Designing a minibinder against an Aeromonas ABC transporter substrate-binding protein

This site on an ABC transporter substrate-binding protein from Aeromonas poses a problem of mixed chemistry. Its helices expose leucine and methionine side chains alongside charged arginines, while the edge of a strand offers backbone groups for hydrogen bonding. All structures and binding effects described here are computed predictions, not measurements.

Target sequence: RSAQARMLGPVERLGIPVFYSEPTDFASLATEMRSLGHLLGLTPRADEQARAYLTRLDALAARYGEPKPLSVFYQLWYPPLTSVNNSTWPGQAITLCGGRNIMATTGAAYPQVGLEQVIKANPGLILAGGQDPSVLDHWRQWPMLDAVKHQRLALINADELHRFTPRALNAVEQICEAIEDAHTGQGAD

Starting binder, 64 residues: MTPEEYLERFLRKLLRKGYISVFVLKGEDELYVAASDGDDATMYEFDPDDLSFESYPYFSSSSQ

Backbone model:
């Protein structure tokens, strides 16, 4: 029984309404923003921000969405080494930005991955979500990796990517910029 | 103190602040409290391991 399930007791005792949020993609977040705006008594502001959000999402896709021959590994956390498939927000962001997630089609959304598997795949870029850039330091033990050789290890602000707010596109843009930078540097070796 | 006791104390204090709308937003492994005064919306993110809340504006352009 999870600690999160026990958290609803005080909420129920105080009569505070509970709303469940599970947007499935970046576009559906705009629908959620409008719904939350209604619940918060801020409908005109939420409508305006949802429109701006969708415009920015379209602009990012237009600017960065051309498919690139760049393979990407996203480190969700370590240890254990855990990644993401394309049903997740980071996987969708990589696709939107024209990269290829090496774990795209795994059945699990958050697969545990062996270091040997990543080394054999030899991704051109390694991304990590988090606040601490040292989470990527362990990759430097593998100097034969393209991402390591060319210093294509980038930290993405995980808070923005994992929160249900309009700021999620800030993290998408960081991913797009990292992919673009890695792509323009391909073949420099 | 337990995470449940901490959350209850926080929610009781929050309800006294005069917000016009307060509700809990539950994700798979996340718990947020969304609160509005009619002009702005604040999100409070609960960390049950640290017994803390982090707050931030929900809308990006008016609360920063």
């Amino acid at each position: 029984r999870s600690a999160q399930a026990r958290m609803l007791g005080p909420v129920e005792r105080l009569g505070i309404p509970v709303f469940y949020s599970e947007p499935t993609d970046f576009a559906s977040l705009a629908t959620e923003m409008r719904s939350l705006g209604h619940l918060l008594g801020l409908t005109p502001r939420a409508d305006e921000q949802a429109r701006a959000y969708l415009t920015r999402l379209d602009a990012l896709a237009a600017r960065y969405g051309e498919p690139k021959p760049l393979s990407v590994f996203y480190q969700l956390w370590y240890p254990p080494l855990t990644s993401v498939n394309n049903s997740t927000w980071p996987g969708q962001a990589i696709t939107l930005c024209g990269g290829r997630n090496i774990m795209a089609t795994t059945g699990a959304a958050y697969p545990q991955v062996g270091l040997e598997q990543v080394i054999k795949a030899n991704p051109g870029l390694i991304l990590a979500g988090g606040q601490d850039p040292s989470v990527l330091d362990h990759w430097r033990q593998w100097p034969m990796l393209d991402a390591v050789k060319h210093q294509r290890l980038a930290l993405i602000n995980a808070d923005e990517l994992h929160r249900f707010t309009p700021r999620a596109l800030n993290a998408v843009e960081q991913i797009c910029e990292a992919i673009e930078d890695a792509h323009t540097g391909q073949g420099a070796d | 103190m337990t995470p449940e006791e901490y959350l209850e104390r926080f929610l009781r204090k929050l309800l006294r602040k005069g917000y016009i709308s307060v509700f809990v937003l539950k994700g798979e492994d996340e718990l947020y409290v969304a609160a509005s005064d009619g002009d702005d919306a604040t999100m409070y993110e609960f960390d049950p391991d640290d017994l803390s809340f982090e707050s931030y504006p929900y809308f990006s352009s008016s609360s920063q």

At the start, the binder's first helix lies against target Met7, Val11 and Leu14, its first strand pairs with the target backbone from Pro17 to Ser21, and its tail reaches target Gln49 and Pro166. Each variant makes one or more swaps in the template, the best binder so far.

Variant 1. Relative to the template, Glu8 to His with Gly27 to Leu is predicted to disfavor complex formation. In the binder helix, His8 keeps target Pro10 and reaches Leu14 but loses the salt bridge to Arg13. The new loop leucine rests against target Ser21, Pro23 and Phe164, so added contact need not mean improvement. Neither swap can be blamed alone, and both are dropped.

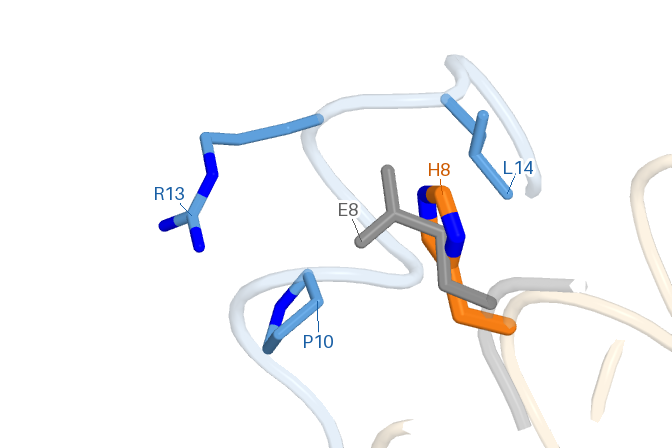
Glu8 to His beside target Pro10, Arg13 and Leu14, with the old side chain gray, the new one orange and target residues blue. Each close-up shows one of several predicted models, with close polar atoms joined by dashes; the description keeps to bonds found in a majority of the models.

Variant 2. If Pro3 to Ile, Glu4 to Ile and Ser36 to Tyr are introduced, the predicted verdict is severe impairment, and the template stays. The variant cannot be placed reliably on the target. Binder Glu4 ordinarily pairs with target Arg6, and binder Ser36 hydrogen-bonds to the backbone of target Leu40. Lost charge or crowding by tyrosine may be responsible.

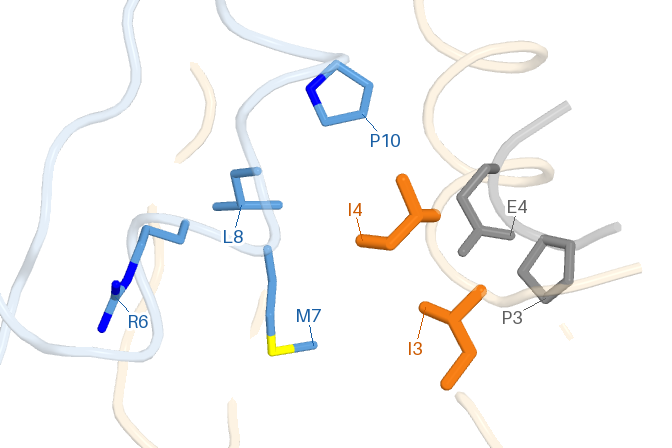
Glu4 to Ile and Pro3 to Ile, with target Arg6, Met7, Leu8 and Pro10.

Variant 3. Leu7 to Phe with Asp39 to Asn is computed to be affinity-neutral. The ring on the binder helix keeps target Met7 and adds Val11. The loop's hydrogen bond to target Arg45 survives, presumably because it uses the binder backbone. Neither swap is kept.

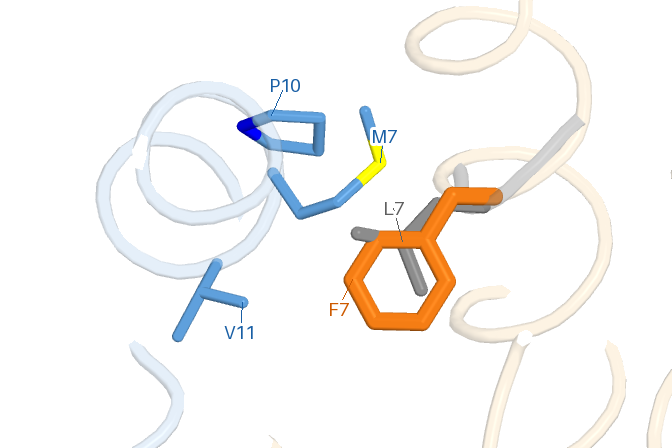
Leu7 to Phe, with target Met7, Pro10 and Val11.

Variant 4. Swapping Ile20 to Arg is expected to leave an equally good binder, so the template stands. This first-strand isoleucine only grazes target Leu40, and arginine finds no lasting partner, so little seems to be lost or gained.

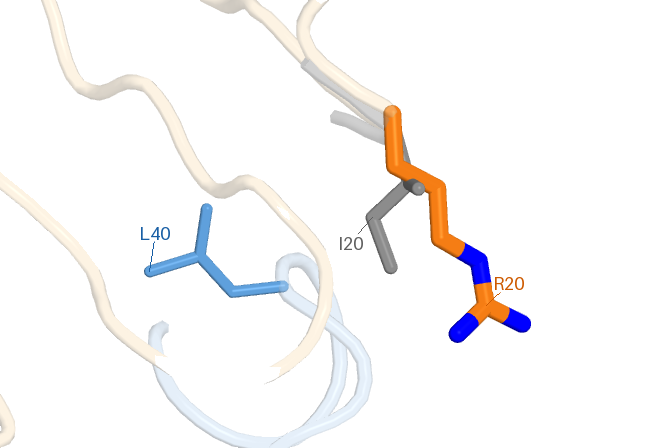
Ile20 to Arg, with target Leu40.

Variant 5. The variant with Phe23 to Met and Ser62 to Trp is predicted to bind on par with the template. Flexible, nonpolar methionine covers the same patch as the ring, including target Phe19, Leu36 and Leu39. The tail tryptophan gains contacts around target Met33 and Tyr53, while binder Ser60 loses its hydrogen bond to target Gln49. These effects may cancel, and neither swap is retained.

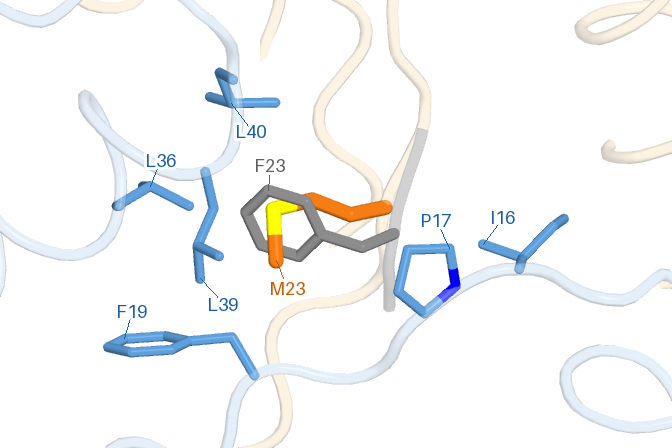
Phe23 to Met, with target Pro17, Phe19, Leu36, Leu39 and Leu40.

Variant 6. Compared with the template, Ala35 to Asp with Tyr58 to Glu strongly disfavors the modelled complex, and both are discarded. No dependable binding arrangement emerges. In the template, Tyr58 lies on target Leu36, Thr165 and Pro166, and Ala35 sits near target Leu40. Both swaps put charge beside largely nonpolar surface, where shedding water is probably costly.

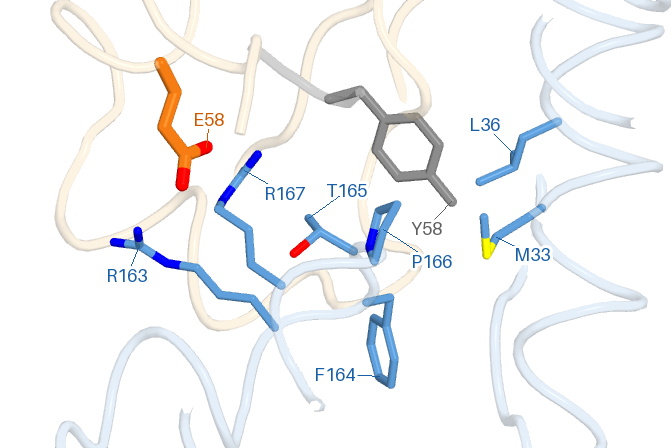
Tyr58 to Glu, overlaid on the template's pose, with target Leu36, Thr165 and Pro166.

Variant 7. With Leu11 to Ala and Pro48 to Thr, the prediction is impaired binding, and the template stays. The shortened helix side chain keeps target Ile16 but loses Val11 and Leu14. The binder shifts, breaking its salt bridges to target Arg6 and Arg13. Binder position 48 has no steady contact either way, so lost leucine packing is the likelier cause, though it is not isolated.

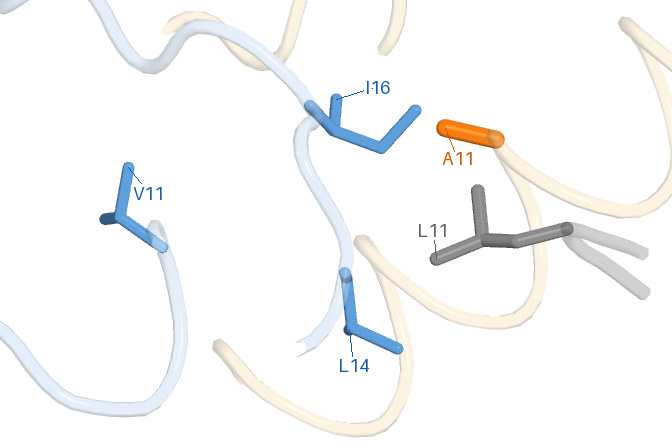
Leu11 to Ala, with target Val11, Leu14 and Ile16.

Variant 8. Glu30 to Asn, Glu45 to Leu and Gln64 to Leu together are modelled as affinity-neutral. Binder position 45, on the third strand, gives up its salt bridge to target Arg163, while the terminal leucine finds target Ala52. The bridge appears dispensable or compensated. The template is unchanged.

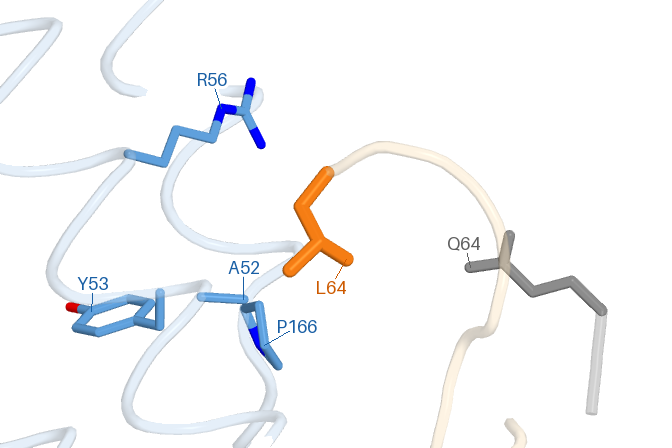
Gln64 to Leu, with the old binder overlaid on the new pose, near target Ala52, Tyr53, Arg56 and Pro166.

Variant 9. Swapping Glu8 to Gln leaves predicted binding about as strong, and the swap is not adopted. Glutamine still touches target Pro10 but cannot form the salt bridge to Arg13. This suggests that losing that bridge does not by itself explain variant 1.

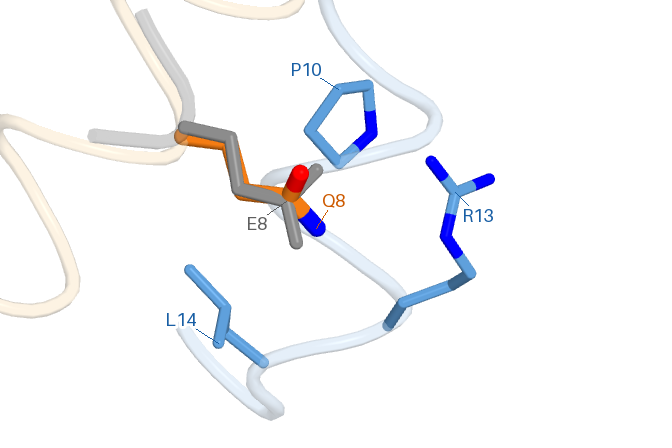
Glu8 to Gln, with target Pro10, Arg13 and Leu14.

Variant 10. The variant with Phe23 to Trp and Leu25 to Val is expected to bind more strongly and becomes the template. On the pairing strand, tryptophan keeps target Pro17, Phe19 and Leu39, trading Leu36 and Leu40 for Val18. Valine keeps target Phe19 and Leu36, trading Ser21 for Phe164. A larger ring and a smaller, strand-favoring neighbor may fit this nonpolar surface better, but the credit belongs to the pair.

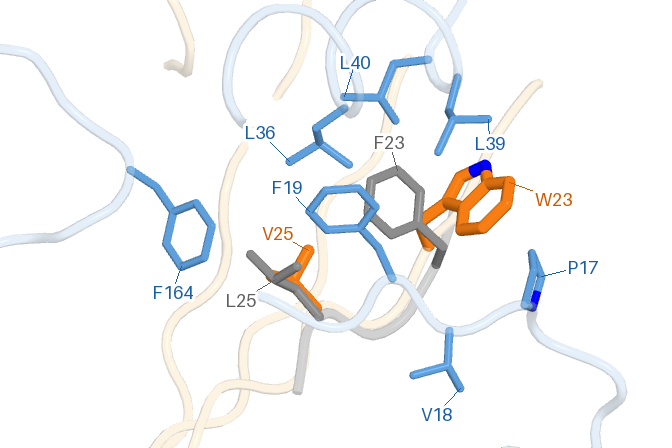
Phe23 to Trp and Leu25 to Val, with target Val18, Phe19, Leu36, Leu39 and Phe164.

Variant 11. Relative to this template, Arg12 to Ile with Val24 to Glu is predicted to disfavor association, and both are dropped. Binder position 12 still touches target Leu14. Glutamate loses valine's contacts with target Val11 and Ile16, and its backbone pairing slides from target Pro17 and Phe19 to Phe19 and Ser21. Charge probably suits that nonpolar patch poorly.

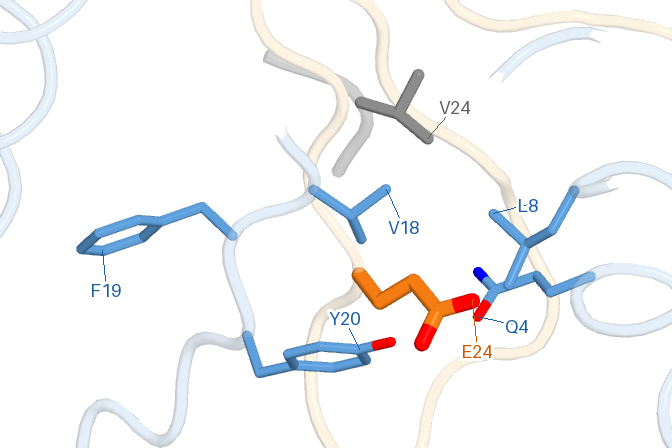
Val24 to Glu, with the old binder overlaid on the new pose, near target Val18, Phe19 and Tyr20.

Variant 12. If Leu15 to Met is introduced, the computed verdict is no change, and leucine stays. Both side chains reach from the binder helix to target Ile16, which apparently accepts either similarly sized nonpolar partner.

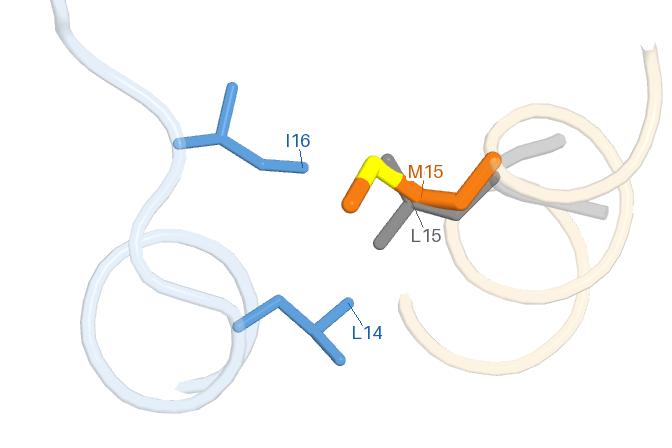
Leu15 to Met, with target Leu14 and Ile16.

Variant 13. Ile20 to Arg, Ser21 to Val and Glu54 to Asp together are predicted to be affinity-enhancing, and all enter the template. The previously unengaged binder position 20 now lies against target Leu40 and Gly41, valine meets target Ile16 where serine met Leu40, and aspartate gains a salt bridge to target Arg163. The binder also shifts, bringing its Val22 onto target Leu36, Leu39 and Leu40, which suggests a new strand alignment. The arginine swap alone is neutral in variant 4, so any contribution from it probably depends on context.

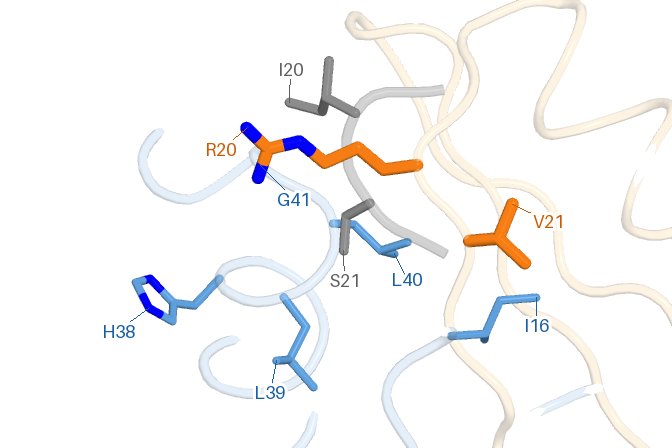
Ser21 to Val and Ile20 to Arg, with the old binder overlaid on the new pose, near target Ile16, Leu40 and Gly41.

Variant 14. Swapping Lys26 to Arg is expected to give a stronger binder, and it is carried forward. The loop lysine hydrogen-bonds to target Ser21 and touches Phe164. Arginine keeps the latter contact, forms a salt bridge with target Glu32 and hydrogen-bonds to the backbone of target Arg163 and Phe164. Its broad guanidinium group can serve several acceptors at once, which plausibly explains the gain.

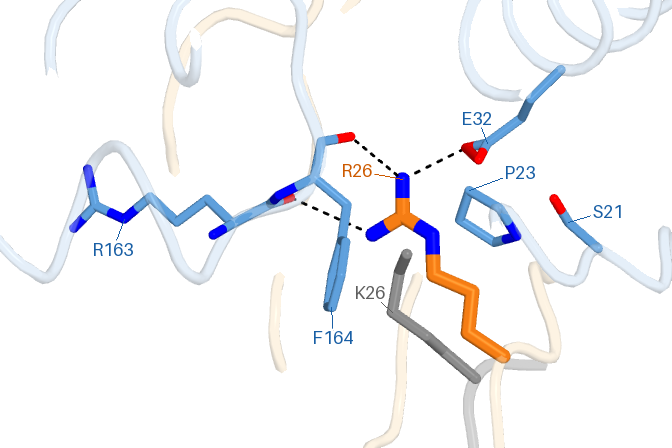
Lys26 to Arg, with target Ser21, Glu32, Arg163 and Phe164.

Variant 15. The Leu7 to Ile variant is modelled to bind about as well as the template and is not kept. Either isomer contacts target Met7, although binder Glu8 loses its hold on target Pro10 and Arg13. As in variant 3, this helix position seems tolerant of different nonpolar shapes.

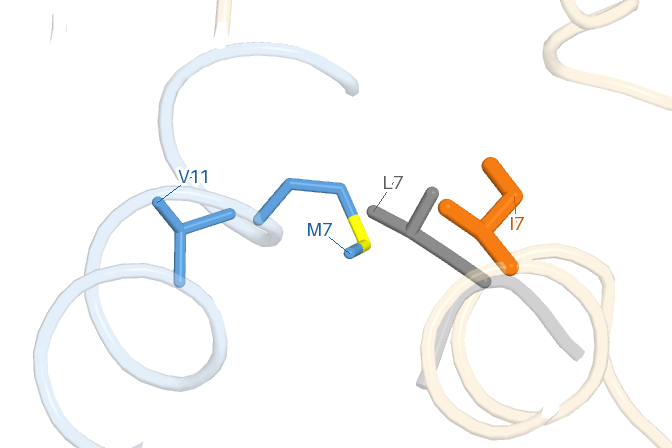
Leu7 to Ile, with target Met7 and Val11.

Variant 16. Against the template, Val24 to Gly is computed to disfavor complex formation, so valine stays. Valine now rests on target Leu36, whereas glycine merely brushes target Phe19, and hydrogen bonds to target Gln4 disappear. Removing the side chain probably costs packing and loosens the strand.

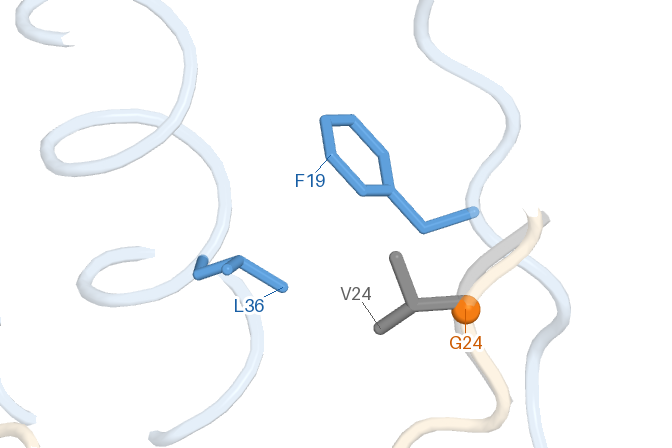
Val24 to Gly, with target Phe19 and Leu36.

Variant 17. With Val24 to Ile, Ser36 to Val and Pro57 to Glu, the predicted verdict is impairment, and none is adopted. Isoleucine keeps target Leu36 and adds Phe19, while the new valine retains serine's contacts with target Leu40 and Leu42. Glutamate replaces proline's packing against target Arg167 with a backbone hydrogen bond. These modest contact changes do not explain the result.

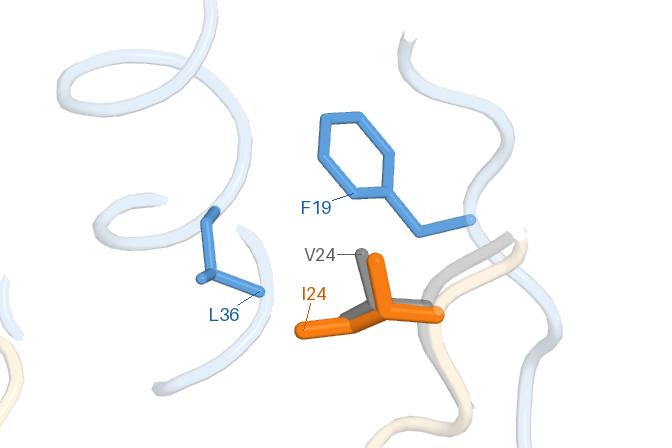
Val24 to Ile, with target Phe19 and Leu36.

The best design overall is variant 14, which carries Ile20 to Arg, Ser21 to Val, Phe23 to Trp, Leu25 to Val, Lys26 to Arg and Glu54 to Asp. It is predicted to bind far better than the start, with a confidently modelled interface.

Final binder: MTPEEYLERFLRKLLRKGYRVVWVVRGEDELYVAASDGDDATMYEFDPDDLSFDSYPYFSSSSQ

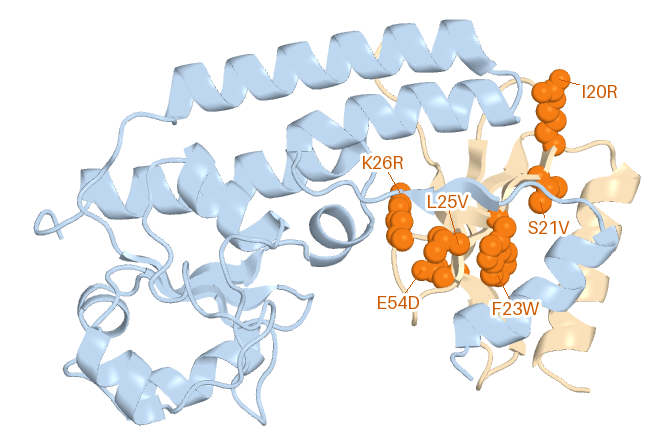
The final complex, with the target pale blue, the binder pale orange and side chains that differ from the start as orange spheres.

The predictions favor a nonpolar binder strand paired with the target backbone from Pro17 to Ser21. In the final alignment, binder Trp23 and Val25 make that pairing, with the tryptophan ring against target Met7, Val11 and Val18. Binder Val21 meets target Ile16, while binder Val22 and Val24 cover the region around target Leu36. Around this strand, the favored binder has leucine at 11, tyrosine at 58, aspartate at 54 facing target Arg163, and arginine at 26 reaching target Glu32 and nearby backbone. Only the gain from that arginine is isolated by a single swap.

Binder positions 7 and 15 tolerate the other nonpolar side chains tried, and the salt bridge to target Arg13 appears optional. The predictions argue against removing the side chain at binder position 24. Less certainly, because the swaps come in combinations, they also discourage shrinking binder Leu11, replacing binder Glu4 or Ser36 with more hydrophobic residues, and placing acidic groups against nonpolar target surface at binder positions 24, 35 or 58.